User: The target is a short chain dehydrogenase-like domain-containing protein from Novosphingobium.

Target sequence: MLVPVGPLPDDPLQAAARFHGEVLPGLLAHLEQAGDHLTLVFDPASFPHEDWRRAAIATLARERTPVRINAIAGDDPAALAATAHYIAHAPGLTGQYLIVAPD

Starting nanobody, numbered sequentially like the target: QVQLQESGGGLVQAGGSLRLSCAASGSISSHKVDDWDRQAPGKQRELVATIIGKDATAYADSVKGRFTISRDNAKNTVYLQMNSLKPEDTAVYYCNAVYRSSDGPNDLYWGQGTQVTVSS

Predicted structure:
């Protein structure tokens, strides 16, 4: 299952707070429907967002085993779709945050 | 509220074709992601086809060249054209959608599933 996170604030602390306070609860309410795999799609963000995004995904993946949970970040729909399908069909790939370059 | 309704499943001989439809009811401002998943008996759910934004598509390797996802925004309907069907394609097929609200978080929607059975 492929889920866009939606817009987040530019400030890294506010973005992390919005994600954990608003996005995650809505996502977890539907996690049973995800099957064996979930991929989150973040919009591109500056370097200060990378640490909190990686930590959030790693934590979520550990707390929800055996569901594989990964995230990608980018703004090229074709590259995102291709990467999401790769991740969905890669057994053992979980807890990863990948920045997706344009094709 | 948006609701998804799948249709177009059924029994077909190997080599045949089916077209699945996923109609969304309610008010939708934009489609962000539409997926088709499938689940065969005793198997885990598999991501089959995805369309992101206007027309960016991707497919599972097992269906590339045989299946085509498309969207008709005027009808709020997503399609899965399935050609050259094989017994291995037998599964319950589910549509999933993520829509953007301008005033809130994205919403996730799930279909109830439609059975596709391919006889040899």
């Amino acid at each position: 299952m492929l889920v866009p996170v939606g817009p987040l604030p530019d400030d890294p602390l506010q973005a992390a707070a919005r994600f954990h306070g608003e996005v995650l609860p809505g996502l977890l309410a539907h996690l049973e429907q995800a099957g064996d795999h979930l991929t989150l799609v973040f919009d591109p963000a500056s370097f200060p967002h990378e640490d909190w995004r990686r930590a959030a995904i790693a934590t979520l993946a550990r707390e929800r085993t055996p569901v594989r949970i990964n995230a990608i970040a980018g703004d090229d729909p074709a590259a995102l779709a291709a990467t999401a399908h790769y991740i969905a069909h890669a057994p053992g790939l979980t807890g990863q945050y990948l920045i997706v370059a344009p094709d | 509220q948006v609701q998804l309704q799948e249709s177009g499943g059924g029994l077909v001989q190997a080599g045949g074709s089916l077209r699945l439809s996923c109609a969304a009811s309610g008010s939708i401002s934009s489609h962000k992601v539409d997926d088709w998943d499938r689940q065969a008996p005793g198997k885990q759910r598999e991501l089959v086809a995805t369309i992101i934004g206007k027309d960016a598509t991707a497919y599972a390797d097992s269906v590339k060249g045989r299946f085509t996802i498309s969207r008709d925004n005027a009808k709020n309907t997503v399609y899965l054209q399935m050609n050259s069907l094989k017994p291995e394609d037998t599964a319950v097929y589910y549509c999933n959608a993520v829509y953007r609200s301008s005033d809130g978080p994205n919403d996730l929607y799930w279909g109830q599933g439609t059975q596709v059975t391919v006889s040899s």

Expert: Every structure and effect here comes from comparing computed models, not from measurement.

User: The first trial mutates binder alanine 56 to threonine in CDR2, where alanine packs against target Pro77 and Ala78. Would that make the binder better?

Expert: Probably not; it looks far worse than the start, which remains the reference. No reliable binding arrangement emerges. A branched side chain may not fit so close to the target helix.

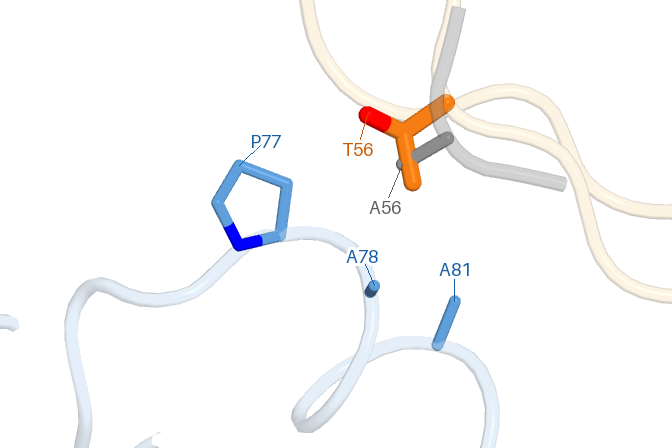
Alanine 56 to threonine beside target Pro77, Ala78 and Ala81, with the old side chain gray, the new orange and the target blue. Here and below, any dashes link polar atoms that lie close in one sampled model; the text counts only contacts that most of the models share.

User: Next come aspartate 35 to histidine, threonine 50 to valine and leucine 108 to glutamine. The originals respectively hydrogen-bond to target Leu2's backbone, hydrogen-bond to His85, and touch Met1 and Val3. Does affinity mature?

Expert: No, predicted affinity erodes sharply, with no dependable pose. Valine cannot make threonine's hydrogen bond, but any of the three could be responsible.

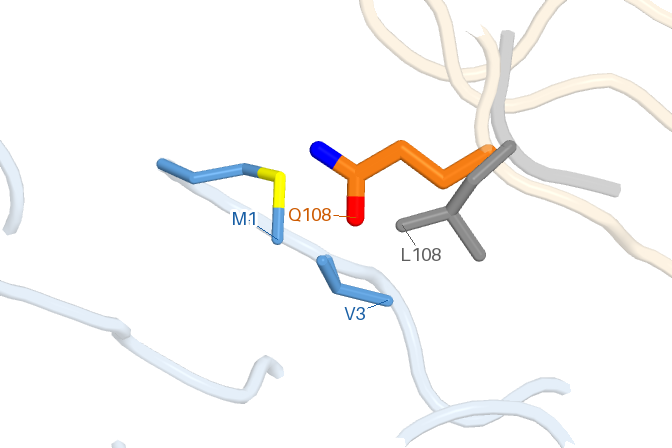
Leucine 108 to glutamine, laid onto the earlier pose, near target Met1 and Val3.

User: Take valine 33 to aspartate, tyrosine 59 to isoleucine and asparagine 106 to valine. The first sits on target Leu2 and Pro4; the others graze His85 and Pro4 through Gly6, respectively. Is binding tightened or loosened?

Expert: Greatly loosened, by the look of the prediction, which leaves the binder's placement uncertain. A charge against that nonpolar strand is one plausible cause.

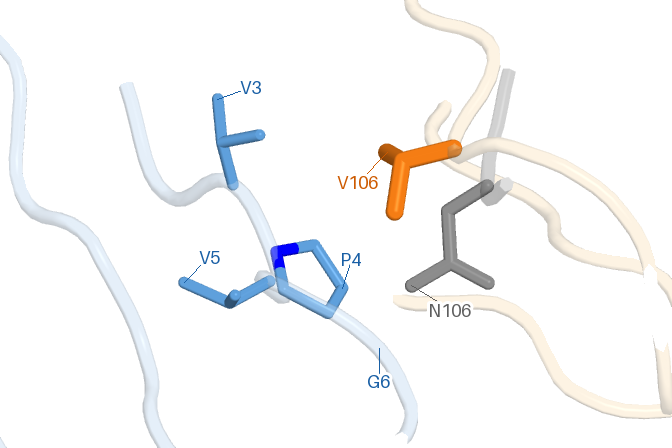
Asparagine 106 to valine near target Val3, Pro4, Val5 and Gly6.

User: CDR2's isoleucine 52 touches target Leu2, Pro77, Leu80 and Ala81. After isoleucine 52 to methionine, does the binder attach better?

Expert: Yes, it is predicted to attach better, and becomes the reference. Methionine keeps those contacts except Ala81, while binder Val98 gains target Val3. An unbranched chain may settle more easily between strand and helix.

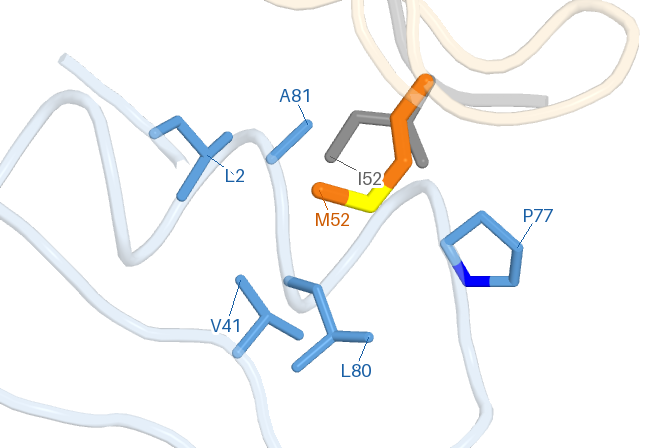
Isoleucine 52 to methionine among target Leu2, Val41, Pro77, Leu80 and Ala81.

User: Now methionine 52 to leucine, alanine 56 to glycine and proline 105 to isoleucine. The methionine meets target Leu2, Pro77 and Leu80, the alanine Pro77 and Ala78, and CDR3's proline Val23. A better or worse binder?

Expert: A better one in the model, so all three carry forward. Leu52 holds target Pro77 and Leu80, Gly56 only skims the helix, and Ile105 has no stable partner. Less bulk may ease CDR2's fit, though no mutation can be credited alone.

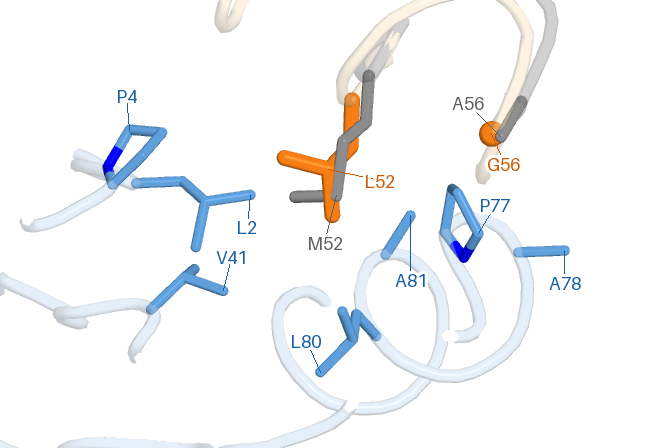
Methionine 52 to leucine and alanine 56 to glycine near target Leu2, Pro77, Ala78 and Leu80.

User: Consider aspartate 35 to tryptophan, tyrosine 59 to histidine and asparagine 106 to phenylalanine. The first two brush target Leu2 and His85, and the asparagine now hydrogen-bonds to Pro4's backbone. How does binding shift, if at all?

Expert: Predicted binding shifts far downward, without a credible pose. Two large rings may crowd the target strand, and phenylalanine's side chain cannot hydrogen-bond.

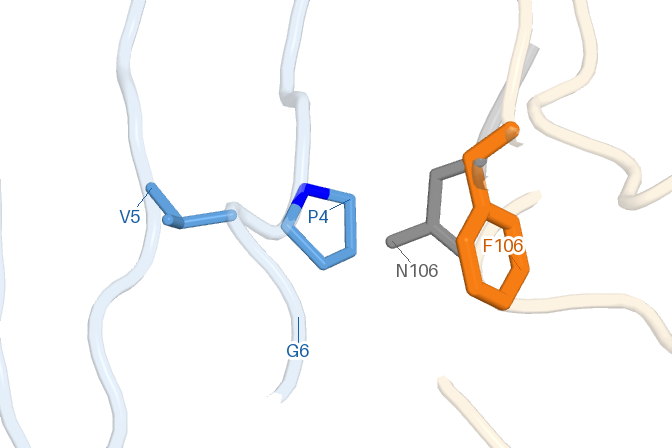
Asparagine 106 to phenylalanine, laid onto the earlier pose, near target Pro4, Val5 and Gly6.

User: Both glycine 56 and threonine 57 lie lightly against the target helix around Ala81. Would glycine 56 to glutamate with threonine 57 to serine improve the binder?

Expert: Probably not; it looks far worse. Glu56 packs against target Pro77 and Ala78, while Ser57 makes no lasting contact. Despite added contacts elsewhere, a charge on this nonpolar patch may be costly.

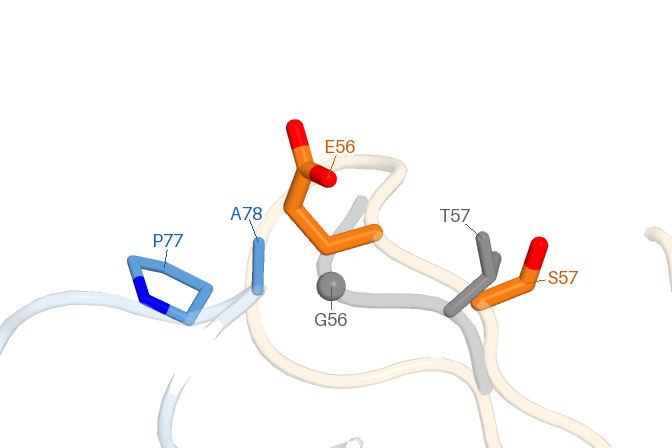
Glycine 56 to glutamate and threonine 57 to serine near target Pro77 and Ala78.

User: In CDR3, aspartate 107 has no regular partner, and leucine 108 touches target Met1, Val3 and His30. Would aspartate 107 to tyrosine with leucine 108 to proline mature affinity?

Expert: Yes, predicted affinity matures, making this the reference. Tyr107 lies against target Gly26 and His30, and Pro108 keeps Met1 and His30. The ring probably covers helix surface that glycine leaves open, while proline may stiffen the loop.

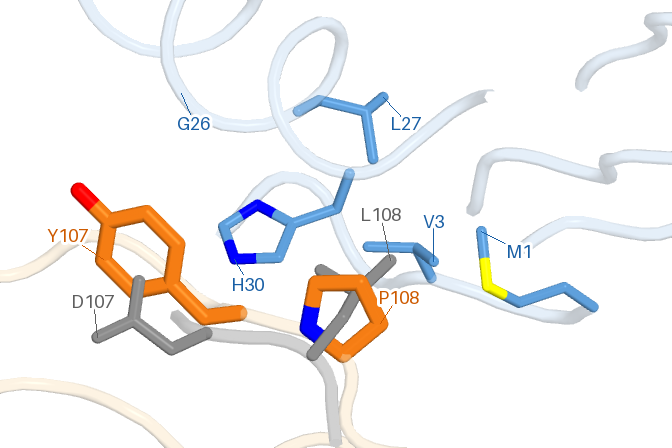
Aspartate 107 to tyrosine and leucine 108 to proline near target Met1, Val3, Gly26 and His30.

User: CDR1's valine 33 rests on target Leu2 and Pro4. Does valine 33 to alanine tighten or loosen binding?

Expert: Seemingly neither in the prediction, so valine stays. Alanine keeps only target Pro4, but binder Asp35 regains its hydrogen bond to target Leu2's backbone, which may help compensate.

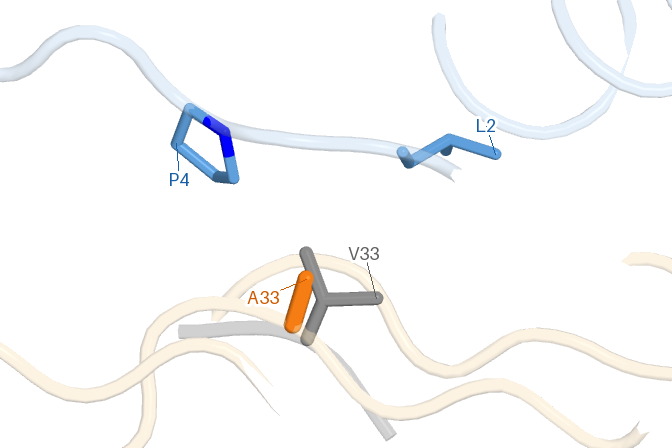
Valine 33 to alanine beside target Leu2 and Pro4.

User: Next are leucine 52 to valine, glycine 104 to asparagine and asparagine 106 to isoleucine. The originals respectively touch target Pro77 and Leu80, graze Arg18, and hydrogen-bond to Pro4's backbone. Does the binder attach better?

Expert: No, it is predicted to attach far less well, and in a different pose. Val52 moves to target His89, while Asn104 and Ile106 pair backbone to backbone with target Ile99. Losing the original anchors may permit this rearrangement.

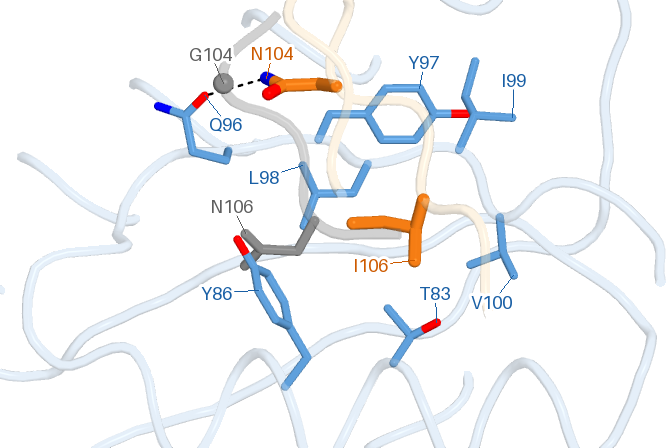
Glycine 104 to asparagine and asparagine 106 to isoleucine, with the old binder laid onto the new pose, near target Tyr86, Gln96, Leu98 and Ile99.

User: From those same contacts, do leucine 52 to phenylalanine and glycine 104 to alanine give a better or worse binder?

Expert: A much worse one, as modelled. Phe52 adds target Leu2, Pro4 and Val41, and Ala104 still grazes Arg18. However, framework Glu46 loses its hydrogen bond and packing with target His89. The larger ring may nudge the binder out of position.

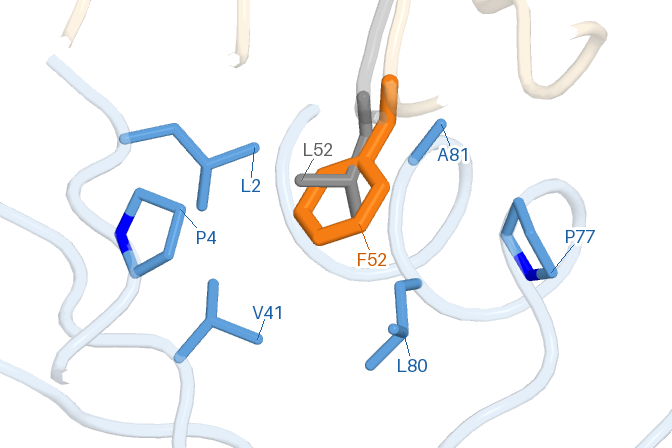
Leucine 52 to phenylalanine among target Leu2, Pro4, Val41, Pro77 and Leu80.

User: Take aspartate 35 to histidine, glycine 56 to serine and tyrosine 59 to histidine, whose originals skim target Leu2, the Pro77 region and His85, respectively. How does binding shift?

Expert: Steeply downward, by prediction. Binder His35 touches target Met1 and hydrogen-bonds to Leu2's backbone, Ser56 meets Pro77, and His59 stays peripheral. Binder Glu46 again loses its bond to target His89, perhaps because added bulk displaces the binder.

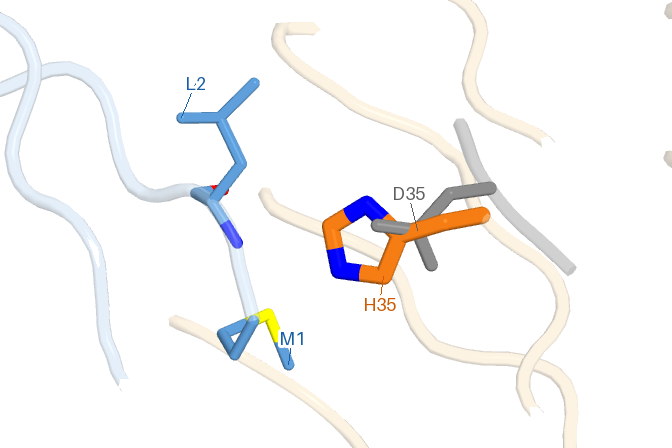
Aspartate 35 to histidine beside target Met1 and Leu2.

User: Would leucine 52 to isoleucine, tyrosine 107 to aspartate and proline 108 to leucine make the binder better? These currently touch target Pro77 and Leu80, Gly26 and His30, and Met1 and His30, respectively.

Expert: Probably not; it looks far worse. Ile52 adds target Leu2 and Ala81, and Leu108 adds Val3, but Asp107 finds no steady partner and Glu46 leaves target His89. Undoing the favorable CDR3 pair probably contributes.

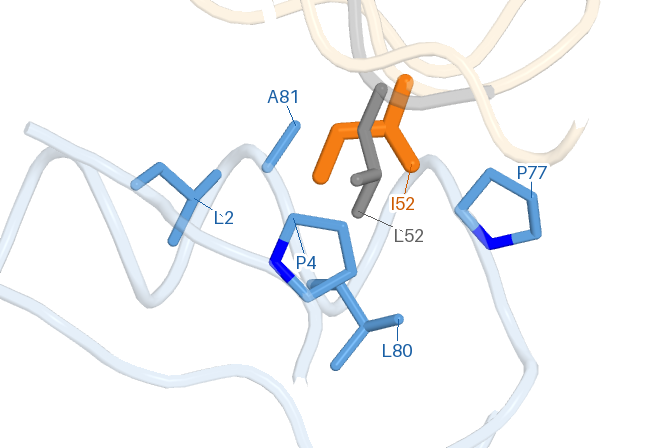
Leucine 52 to isoleucine among target Leu2, Pro4, Pro77, Leu80 and Ala81.

User: Threonine 57 brushes target Ala81, while alanine 58 packs against Ala81 and His85 and hydrogen-bonds to His85 through its backbone. Would threonine 57 to valine with alanine 58 to tyrosine mature affinity?

Expert: No, computed affinity erodes heavily. Val57 has no lasting contact. Tyr58 adds target Ala82, but the backbone bonds from binder positions 58 and 60 to His85 vanish, as does Glu46's bond to His89. The ring probably holds CDR2 off the helix.

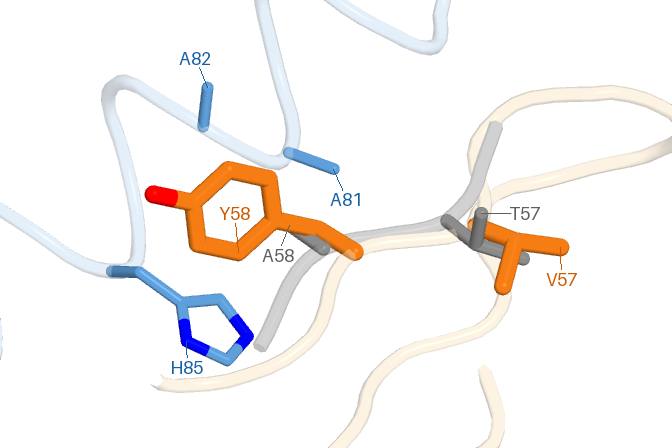
Threonine 57 to valine and alanine 58 to tyrosine near target Ala81, Ala82 and His85.

User: CDR1's aspartate 35 only grazes target Leu2. Does aspartate 35 to leucine tighten or loosen binding?

Expert: It loosens greatly in the prediction, with no trustworthy pose. So faint a contact doesn't explain this; aspartate may support the binder's own shape or suit a spot near polar backbone.

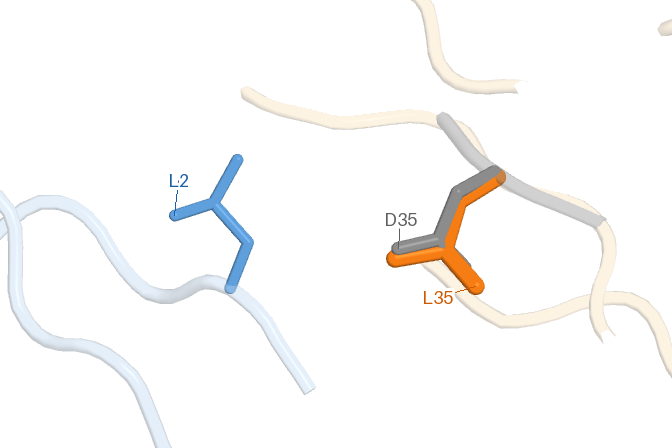
Aspartate 35 to leucine, laid onto the earlier pose, beside target Leu2.

User: Leucine 52 still sits on target Pro77 and Leu80. After leucine 52 to isoleucine alone, does the binder attach better?

Expert: No, it is predicted to attach less well. Isoleucine adds target Leu2 and Ala81, yet binder Glu46 loses its bond to target His89. Branching next to the backbone may fit poorly here, consistent with methionine's earlier advantage.

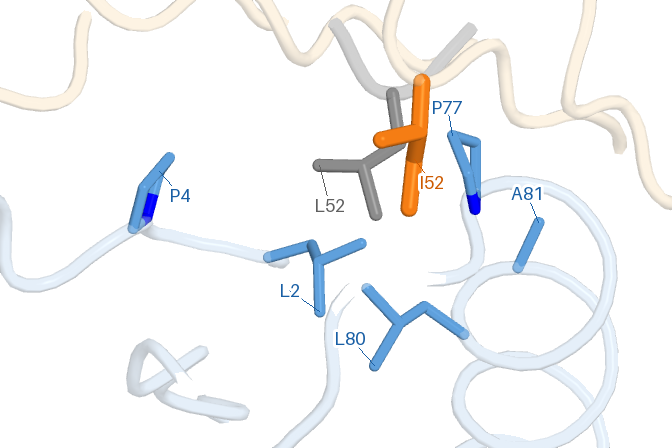
Leucine 52 to isoleucine beside target Leu2, Pro77, Leu80 and Ala81.

User: Which design is best overall, and what does this target want?

Expert: The best carries Leu52, Gly56, Ile105, Tyr107 and Pro108, and is predicted to bind far better than the start, with a confidently modelled interface.

Final sequence: QVQLQESGGGLVQAGGSLRLSCAASGSISSHKVDDWDRQAPGKQRELVATILGKDGTAYADSVKGRFTISRDNAKNTVYLQMNSLKPEDTAVYYCNAVYRSSDGINYPYWGQGTQVTVSS

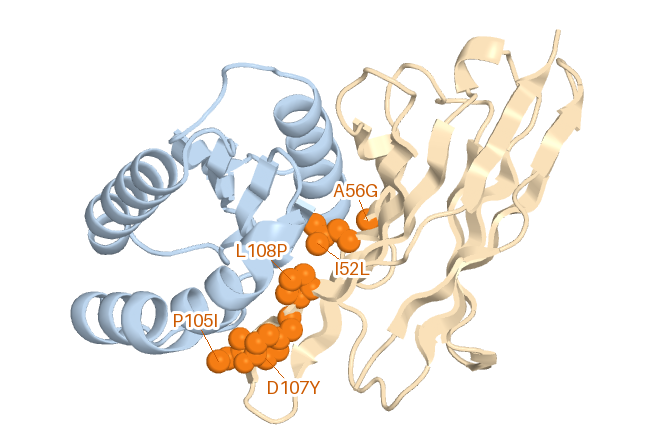
The final complex, target pale blue and binder pale orange, with side chains that differ from the start as orange spheres.

Along the target helix from Pro77 to His89, the predictions favor a close fit: binder leucine at 52, and small residues at 56 and 58. Binder Thr50 and the backbones of Ala58 and Ala60 hydrogen-bond to target His85, while Glu46 and Leu47's backbone bond to His89.

On the target's opening strand, they favor modest nonpolar side chains such as binder Val33 and Val98, with Asn106 bonding to target Pro4's backbone. Around target His30, they favor the binder's Tyr107 and Pro108 pair alongside framework Trp110.

They argue against replacing binder Asp35, branching next to the backbone at 52 or 56, and probably large rings at 52 or 58. Extra contacts appear to be a poor trade when the hydrogen bonds to target His85 and His89 are lost.